Researcher: The target is a DUF4446 domain-containing protein from Caldisalinibacter kiritimatiensis, and the binder is a nanobody.

Target: MKNVKNELVNIKEYCKDIDSRLKLSVQKVGIIRYNAFDDMGSDLSFSIALLDENLNGVVISTIFGRNESNTYAKPIIEGKSKYNLSVEELQAIDKAKENGMSSRIATRVS

Starting nanobody: DVQLVESGGGLVQPGGSLRLSCAASESIAKRARLAWYRQGPGEQRELVAVILKGGSTFYADSVKGRFTISRDNAKNMVYLLMSNLRPEDTAVYYCNRDPNDPWGQGTQVTVSS

Predicted complex (target, then binder):
């Protein structure tokens, strides 16, 4: 009786630890592709949001132009950044929120 | 390459209106997007409104229904019509094509009784 209870307590604590660490993994990903200039012919530019459960992570953007391309990486903390975000970067974050891992543990209660 | 100059700011009472202007040194007709940002006292600069080449618009939730962005490609102008202004709209307003480009001086809007 006590040995089984102690094992259950240990398993519960282990599961809580796993859940806490899982929330820190990248699990919300959003991608927006666009054409930054009319003369490119296709949507080569992009913004990608890579966020954890708490909306911490990074947005990476590459802007393709005819003569150059530029890549920017902007830290995201609780869905916000200290750097100015473009509309595409904001849309990537919003899309990442929609595409978050459906990690809801199914409620066994019918 | 392209210079963007903001104007039209000022002091206005709550509930009032202002139209901000952004003059471009070159044609804006081909630009995929043009935007207004603002920075309040002690705050980070935030996106306010965007107009895409096709005419679609995006607004921050805090200004939706009160602000209208427009463009006049013939005059190389971008406008922000601000209505029903509130004290929290007090900020320096900037127009921009890309937030990674250099920022202009902006135009101050102050909403106060």

Where do they meet?

Modeller: The target's site includes a loop bearing Phe37 and Asp38, a stretch from Asn84 into a helix bearing Val87 and Glu88, and strand residues Tyr72 and Lys74. Numbering is sequential along each chain, not an antibody scheme. All structures and binding effects here are computed estimates, not measurements.

Researcher: Does the first round, p.Phe58Ile with p.Asp98Glu, make the nanobody bind more tightly?

Modeller: No, it is predicted to bind less tightly. Phe58 in CDR2 only grazes target Val87, and Asp98 in CDR3 grazes target Ile63. The variant has no reliable pose, and such marginal contacts don't explain the loss.

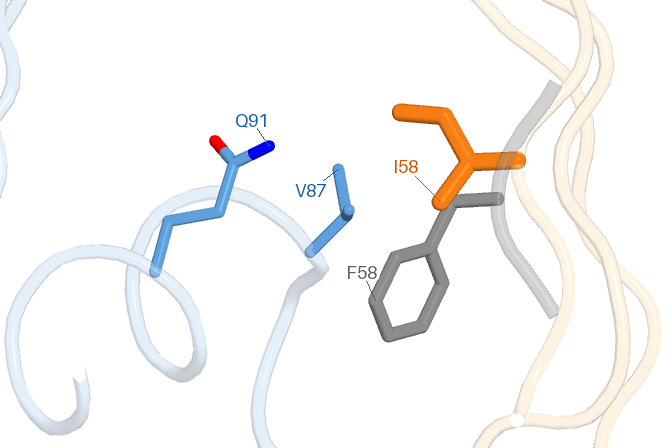
The p.Phe58Ile mutation near target Val87 and Gln91, with the old side chain gray, the new orange and target residues blue. Each close-up shows one of several predicted models, with close polar atoms joined by dashes; the text goes by what most predictions agree on, which may be fewer bonds.

Researcher: Back on the starting design, does p.Arg31Tyr with p.Lys53Arg gain or lose affinity?

Modeller: It gains predicted affinity, and both mutations are kept. In CDR1, Tyr31 lies against target Phe37, as arginine did. In CDR2, Arg53 gives up lysine's salt bridge to target Asp38, but touches Phe37 and Asp38 and hydrogen-bonds to the backbone of Asn35 and Ala36. Binder Ala32 also picks up target Tyr34. Aromatic pairing and arginine's multiple hydrogen-bond donors may both help.

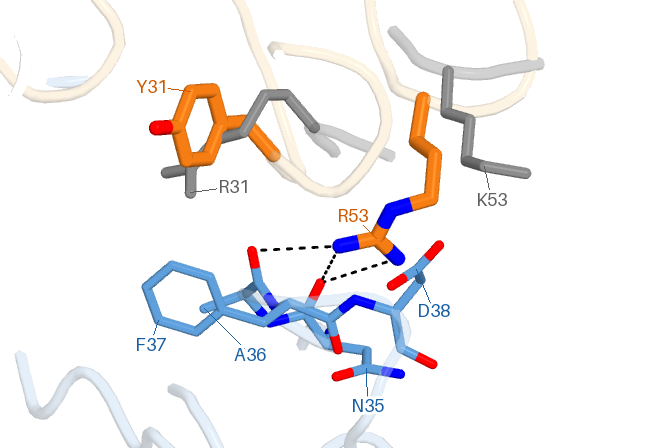
The p.Lys53Arg and p.Arg31Tyr mutations beside target Asn35 through Asp38.

Researcher: Does adding p.Arg97Gln and p.Pro99Asp give a stronger binder?

Modeller: No, a far weaker one is predicted, with no dependable placement. In CDR3, Arg97 only brushes target Phe37, while Pro99 rests on target Asn84, Leu85 and Ser86. Replacing a rigid ring with a charged group could spoil that fit.

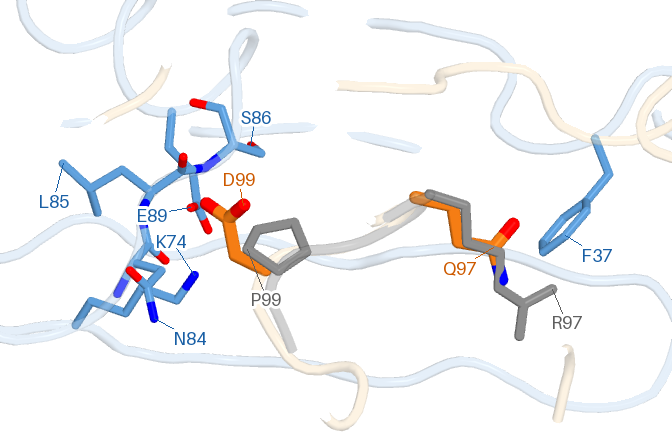
The p.Pro99Asp and p.Arg97Gln mutations overlaid on the earlier pose, near target Phe37 and Asn84 through Ser86.

Researcher: Does p.Phe58Leu with p.Pro99Asn bind more tightly than the best design so far?

Modeller: No, much less tightly in the prediction, and its pose is uncertain. Binder Phe58 only skims target Gln91 here. The replacement for binder Pro99 is neutral this time, so added charge cannot explain both losses.

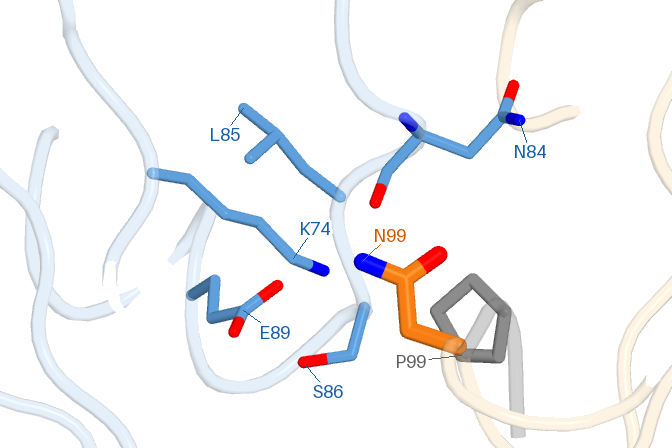
The p.Pro99Asn mutation overlaid on the earlier pose, near target Asn84 through Ser86.

Researcher: Is affinity gained or lost with p.Lys30Arg and p.Leu52Phe?

Modeller: Gained, by the prediction, and both carry forward. In CDR1, Arg30 keeps the backbone-to-backbone hydrogen bond with target Asp38 and adds packing against Phe37 and Asp38. In CDR2, Phe52 reaches target Val87, where leucine had no consistent contact. Both larger side chains plausibly cover more target surface.

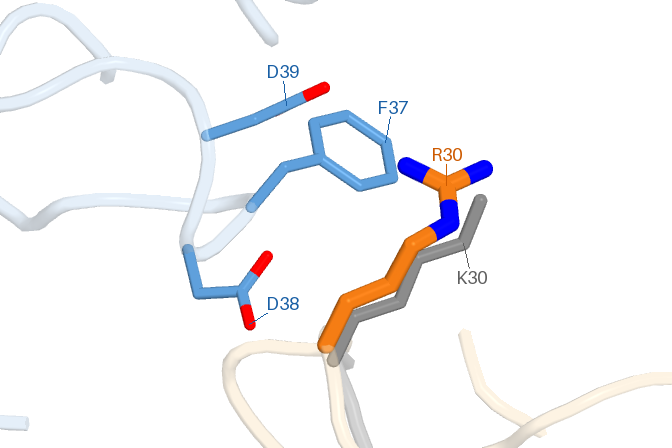
The p.Lys30Arg mutation beside target Phe37, Asp38 and Asp39.

Researcher: Is the p.Arg53Ile and p.Pro99Ala variant a stronger binder?

Modeller: No, it is modelled as far weaker and cannot be placed reliably. Isoleucine cannot supply Arg53's hydrogen bonds to the target backbone, and alanine lacks the ring that meets target Asn84 and Ser86. Either could be responsible.

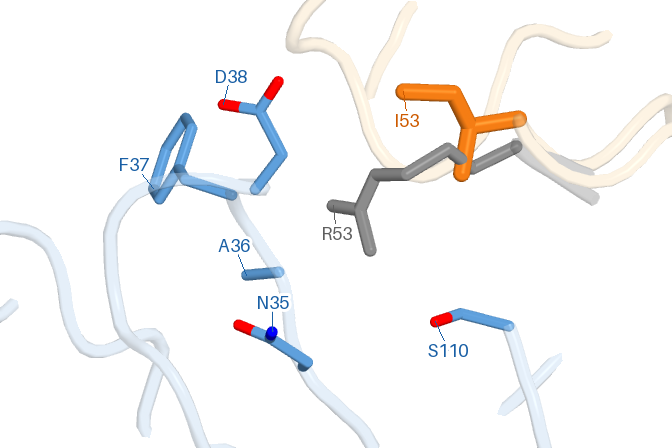
The p.Arg53Ile mutation overlaid on the earlier pose, beside target Asn35 through Asp38.

Researcher: Does p.Ala29Phe with p.Pro99His tighten binding?

Modeller: No, computed binding is much looser, without a trustworthy pose. Ala29 in CDR1 hardly reaches target Asp38, whereas Pro99 sits against target Asn84 and Ser86. Both replacements are bulkier, so crowding is possible.

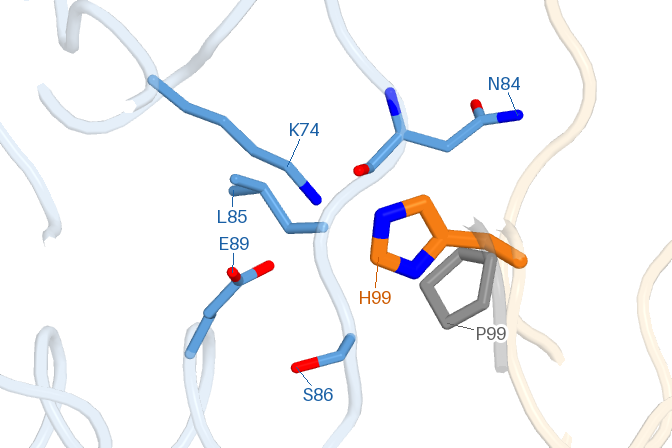
The p.Pro99His mutation near target Lys74 and Asn84 through Ser86.

Researcher: Does p.Phe52Thr with p.Pro99Ala gain or lose affinity?

Modeller: It loses a great deal of predicted affinity, and no clear pose emerges. Threonine removes the ring lying on target Val87. Every replacement of binder Pro99, small or large, accompanies a steep loss, suggesting that proline's shape and backbone constraint matter, though it never changes alone.

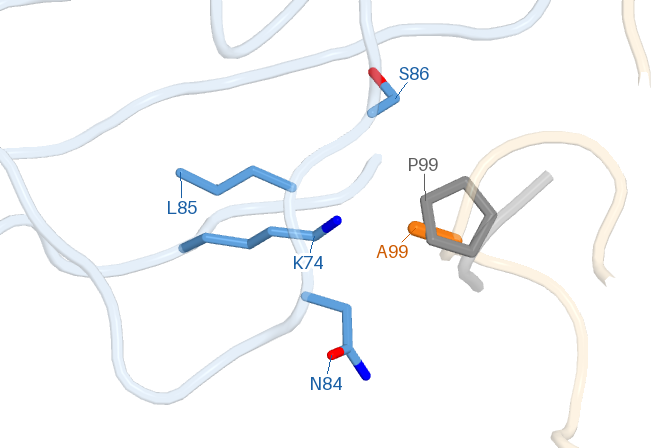
The p.Pro99Ala mutation near target Lys74 and Asn84 through Ser86.

Researcher: Do p.Arg30Asn, p.Arg33Lys and p.Gly54Lys make a stronger binder?

Modeller: No, a weaker one is expected. Lys33 in CDR1 preserves the salt bridge to target Glu88, and position 54 in CDR2 still has no steady contact. However, binder Asn30 only grazes target Asp38, binder Ala32 loses target Tyr34, and binder Arg53 trades its backbone hydrogen bonds for a salt bridge to target Asp38. A poorer fit along that loop may be the cause.

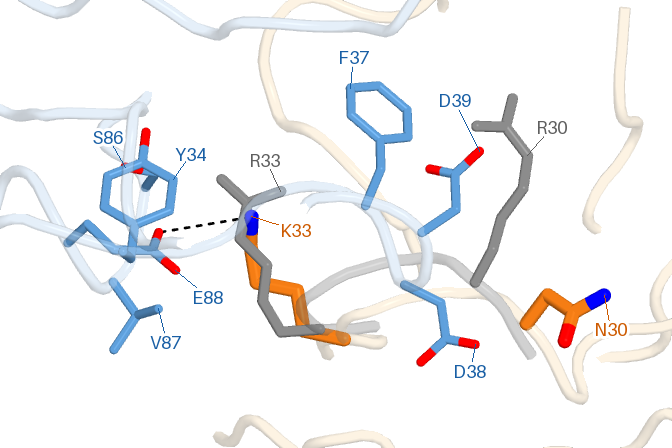
The p.Arg33Lys and p.Arg30Asn mutations with target Phe37, Asp38, Val87 and Glu88.

Researcher: Does p.Arg33Glu with p.Arg53Leu bind more tightly?

Modeller: No, far less tightly by prediction, with no credible pose. Glutamate would put a negative charge opposite target Glu88 in place of a salt bridge, and leucine's side chain cannot hydrogen-bond to target Asn35 and Ala36.

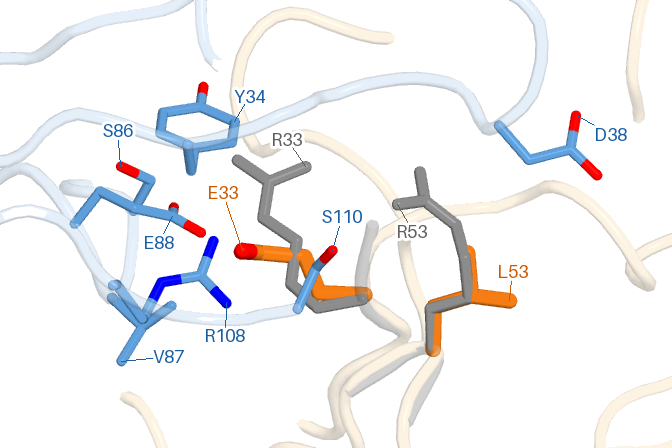
The p.Arg53Leu and p.Arg33Glu mutations overlaid on the earlier pose, near target Asp38 and Glu88.

Researcher: What happens to affinity with p.Arg30Ser, p.Phe58Ile and p.Asn100Arg?

Modeller: Predicted affinity falls sharply, and the pose is unresolved. Asn100 in CDR3 touches target Tyr72 and hydrogen-bonds to Lys74, whose positive charge might repel arginine. The other mutations shrink side chains that meet target Phe37 and Val87, so blame may be shared.

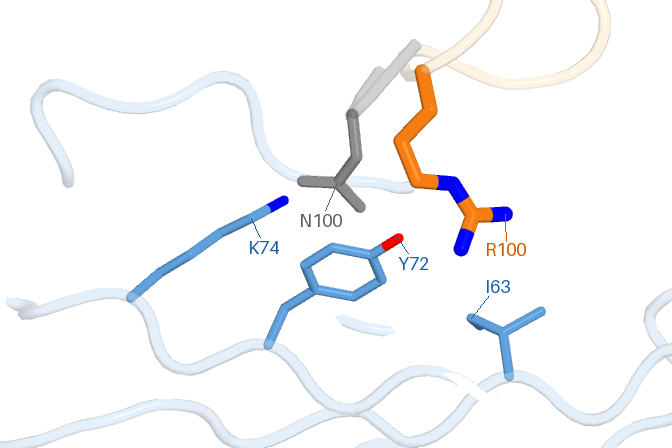
The p.Asn100Arg mutation near target Ile63, Tyr72 and Lys74.

Researcher: Is the variant with p.Tyr31Glu, p.Val50Asp and p.Gly54Asp stronger?

Modeller: No, it is predicted to be far weaker, with no reliable placement. Binder Tyr31 meets target Phe37, and Val50 in CDR2 meets target Val87. Carboxylates are costly to bury against such nonpolar groups, and three new acids may also suit this partly acidic site poorly.

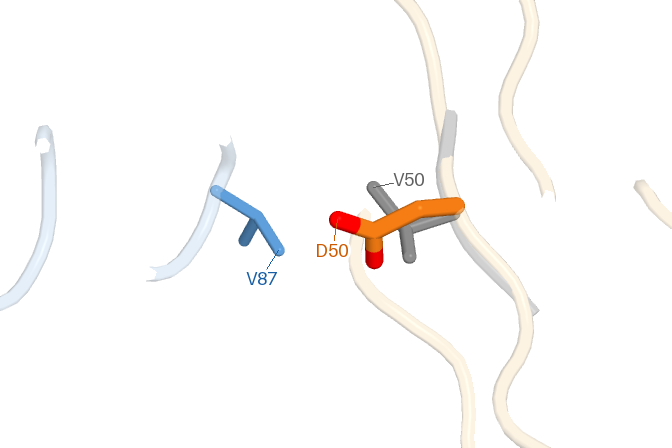
The p.Val50Asp mutation overlaid on the earlier pose, beside target Val87.

Researcher: Does p.Arg33Asn with p.Arg53Leu bind more tightly?

Modeller: No, modelled binding is much weaker and the pose uncertain. Neutral asparagine would not repel target Glu88, yet the pair still fares badly. Losing the salt bridge, binder Arg53's hydrogen bonds, or both therefore seems sufficient.

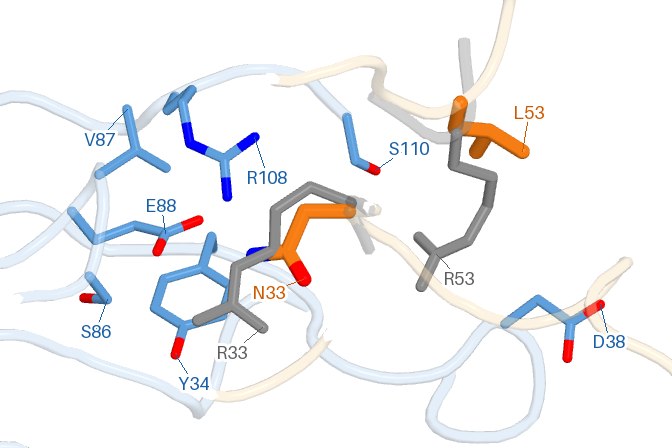
The p.Arg53Leu and p.Arg33Asn mutations overlaid on the earlier pose, near target Asp38 and Glu88.

Researcher: Does p.Tyr31Phe with p.Phe58Tyr gain or lose affinity?

Modeller: Neither; predicted affinity is conserved, and the pair is not adopted. Binder residue 31 still lies on target Phe37, and residue 58 on target Val87. The rings appear to matter more than the hydroxyls.

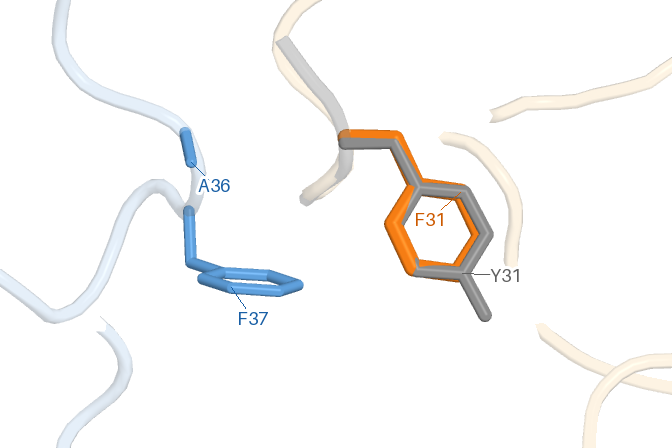
The p.Tyr31Phe mutation beside target Ala36 and Phe37.

Researcher: Is p.Arg30Lys with p.Gly54Glu a stronger binder?

Modeller: No, it is expected to bind about as well, so the best design so far stands. Binder Lys30 loses arginine's packing but keeps the backbone bond to target Asp38. Binder Glu54 finds no steady partner, and Arg53 slips off target Phe37. That extra packing looks dispensable here.

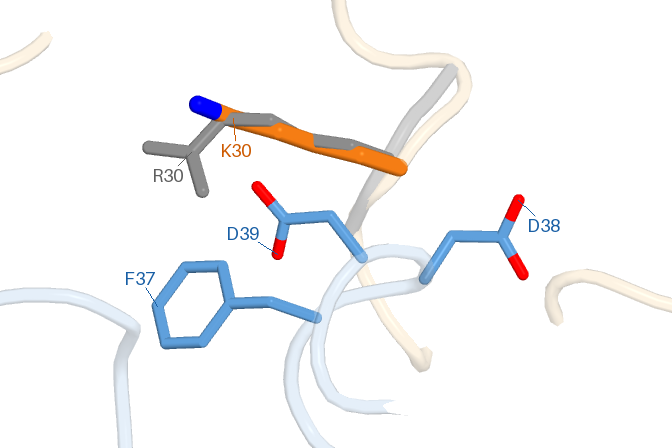
The p.Arg30Lys mutation beside target Phe37, Asp38 and Asp39.

Researcher: Do p.Arg33Ile, p.Phe58Leu and p.Asn100Tyr tighten binding?

Modeller: No, predicted binding is far looser, with no convincing pose. Isoleucine cannot form the salt bridge to target Glu88, leucine removes a ring from target Val87, and tyrosine may be too large for asparagine's place by target Tyr72 and Lys74.

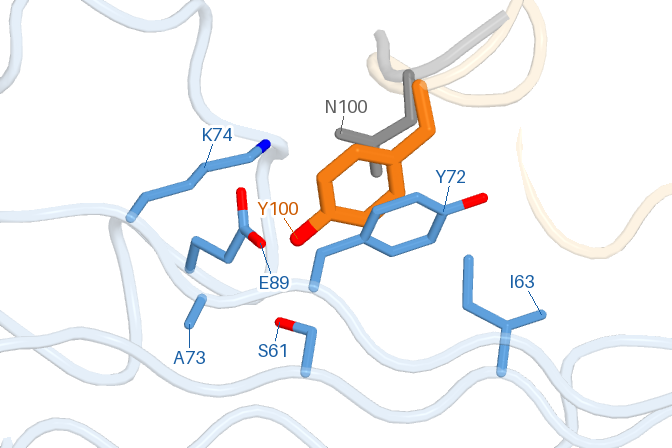
The p.Asn100Tyr mutation overlaid on the earlier pose, near target Ile63, Tyr72 and Lys74.

Researcher: Is affinity gained or lost with p.Ala29Ser, p.Phe58Tyr and p.Arg97Tyr?

Modeller: Predicted affinity is gained, and all three are kept. Binder Ser29 still only grazes target Asp38, and Tyr58 retains the contact with target Val87. Binder Tyr97 lacks arginine's faint touch on target Phe37, which binder Arg53 also leaves. The contacts don't explain this round's improvement.

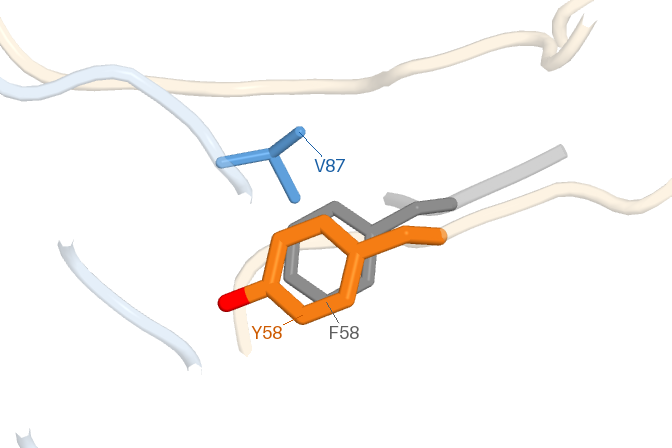
The p.Phe58Tyr mutation beside target Val87.

Researcher: Does adding p.Arg30Tyr and p.Phe52Tyr make a stronger binder?

Modeller: No, a far weaker one is predicted. Binder Tyr30 keeps arginine's contacts and adds a hydrogen bond to target Asp39. But where Phe52 rests on target Val87 and Arg108, Tyr52 only skims Val87, Glu88 and Gln91. The binder also loses Ala32's packing on target Tyr34, Arg33's packing on target Glu88, and Arg53's bond to target Asn35. Either tyrosine may shift the interface.

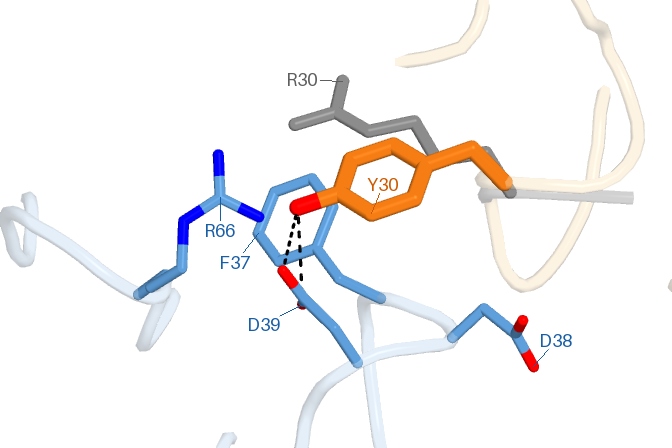
The p.Arg30Tyr mutation near target Phe37, Asp38, Asp39 and Arg66.

Researcher: Does p.Ser29Leu with p.Arg53Ser bind more tightly than the best design so far?

Modeller: No, far less tightly in the model. Binder Ser53 hydrogen-bonds to target Asp38 instead of the Asn35 and Ala36 backbone, and binder Leu29 has no steady contact. The backbone bond with target Asp38 passes from binder Arg30 to Tyr31, which leaves target Phe37 for Asp39. CDR1 seems to slide out of register.

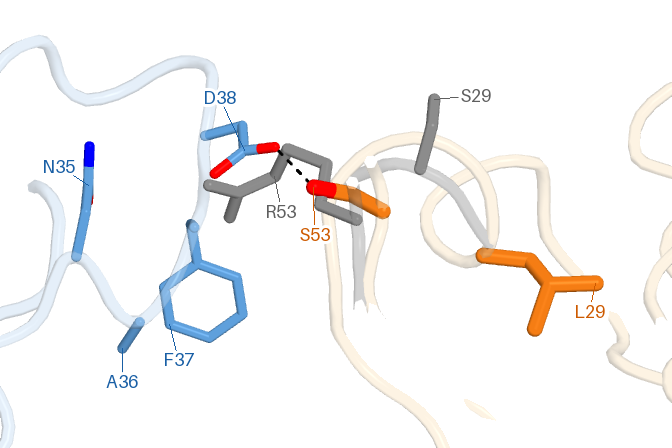
The p.Arg53Ser and p.Ser29Leu mutations beside target Asn35 through Asp38.

Researcher: Which design is best overall?

Modeller: The one carrying p.Ala29Ser, p.Lys30Arg, p.Arg31Tyr, p.Leu52Phe, p.Lys53Arg, p.Phe58Tyr and p.Arg97Tyr. It is predicted to bind far better than the start, with a confidently modelled interface.

Final nanobody: DVQLVESGGGLVQPGGSLRLSCAASESISRYARLAWYRQGPGEQRELVAVIFRGGSTYYADSVKGRFTISRDNAKNMVYLLMSNLRPEDTAVYYCNYDPNDPWGQGTQVTVSS

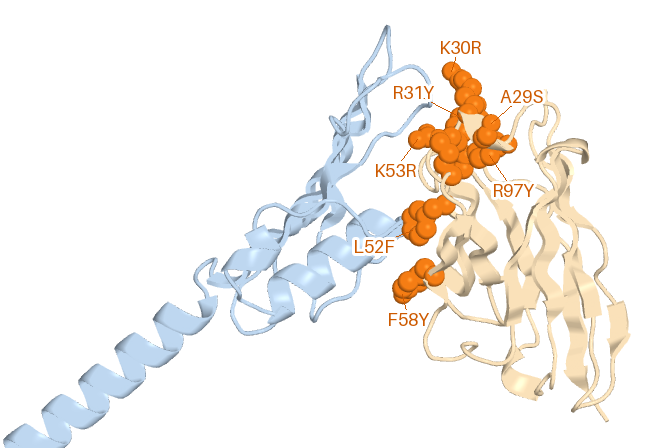
The final complex, with the target pale blue, the binder pale orange and side chains changed from the start as orange spheres.

Researcher: What does this target want from a binder?

Modeller: Mutations always come in groups here, so single-position preferences are inferences. At the target's Asn35 to Asp38 loop, the predictions favor binder Arg53 donating hydrogen bonds to the backbone, an aromatic ring at 31, and arginine or lysine at 30, with Ala32 lying close alongside.

At the target's helix, they favor a positive side chain at binder position 33 opposite target Glu88, and binder Leu47, Val50, Phe52 and an aromatic 58 around target Val87. In CDR3, they favor Pro99 against target Asn84 and Ser86, and small, polar Asn100 by target Lys74. Binder framework residues Tyr37, Gln44, Arg45 and Trp103 also make contact, but like Leu47 are untested.

The predictions argue against replacing the binder's Pro99, shortening Arg53, removing the positive charge at 33, putting acids at 31 and 50, enlarging 100, or pairing tyrosines at 30 and 52.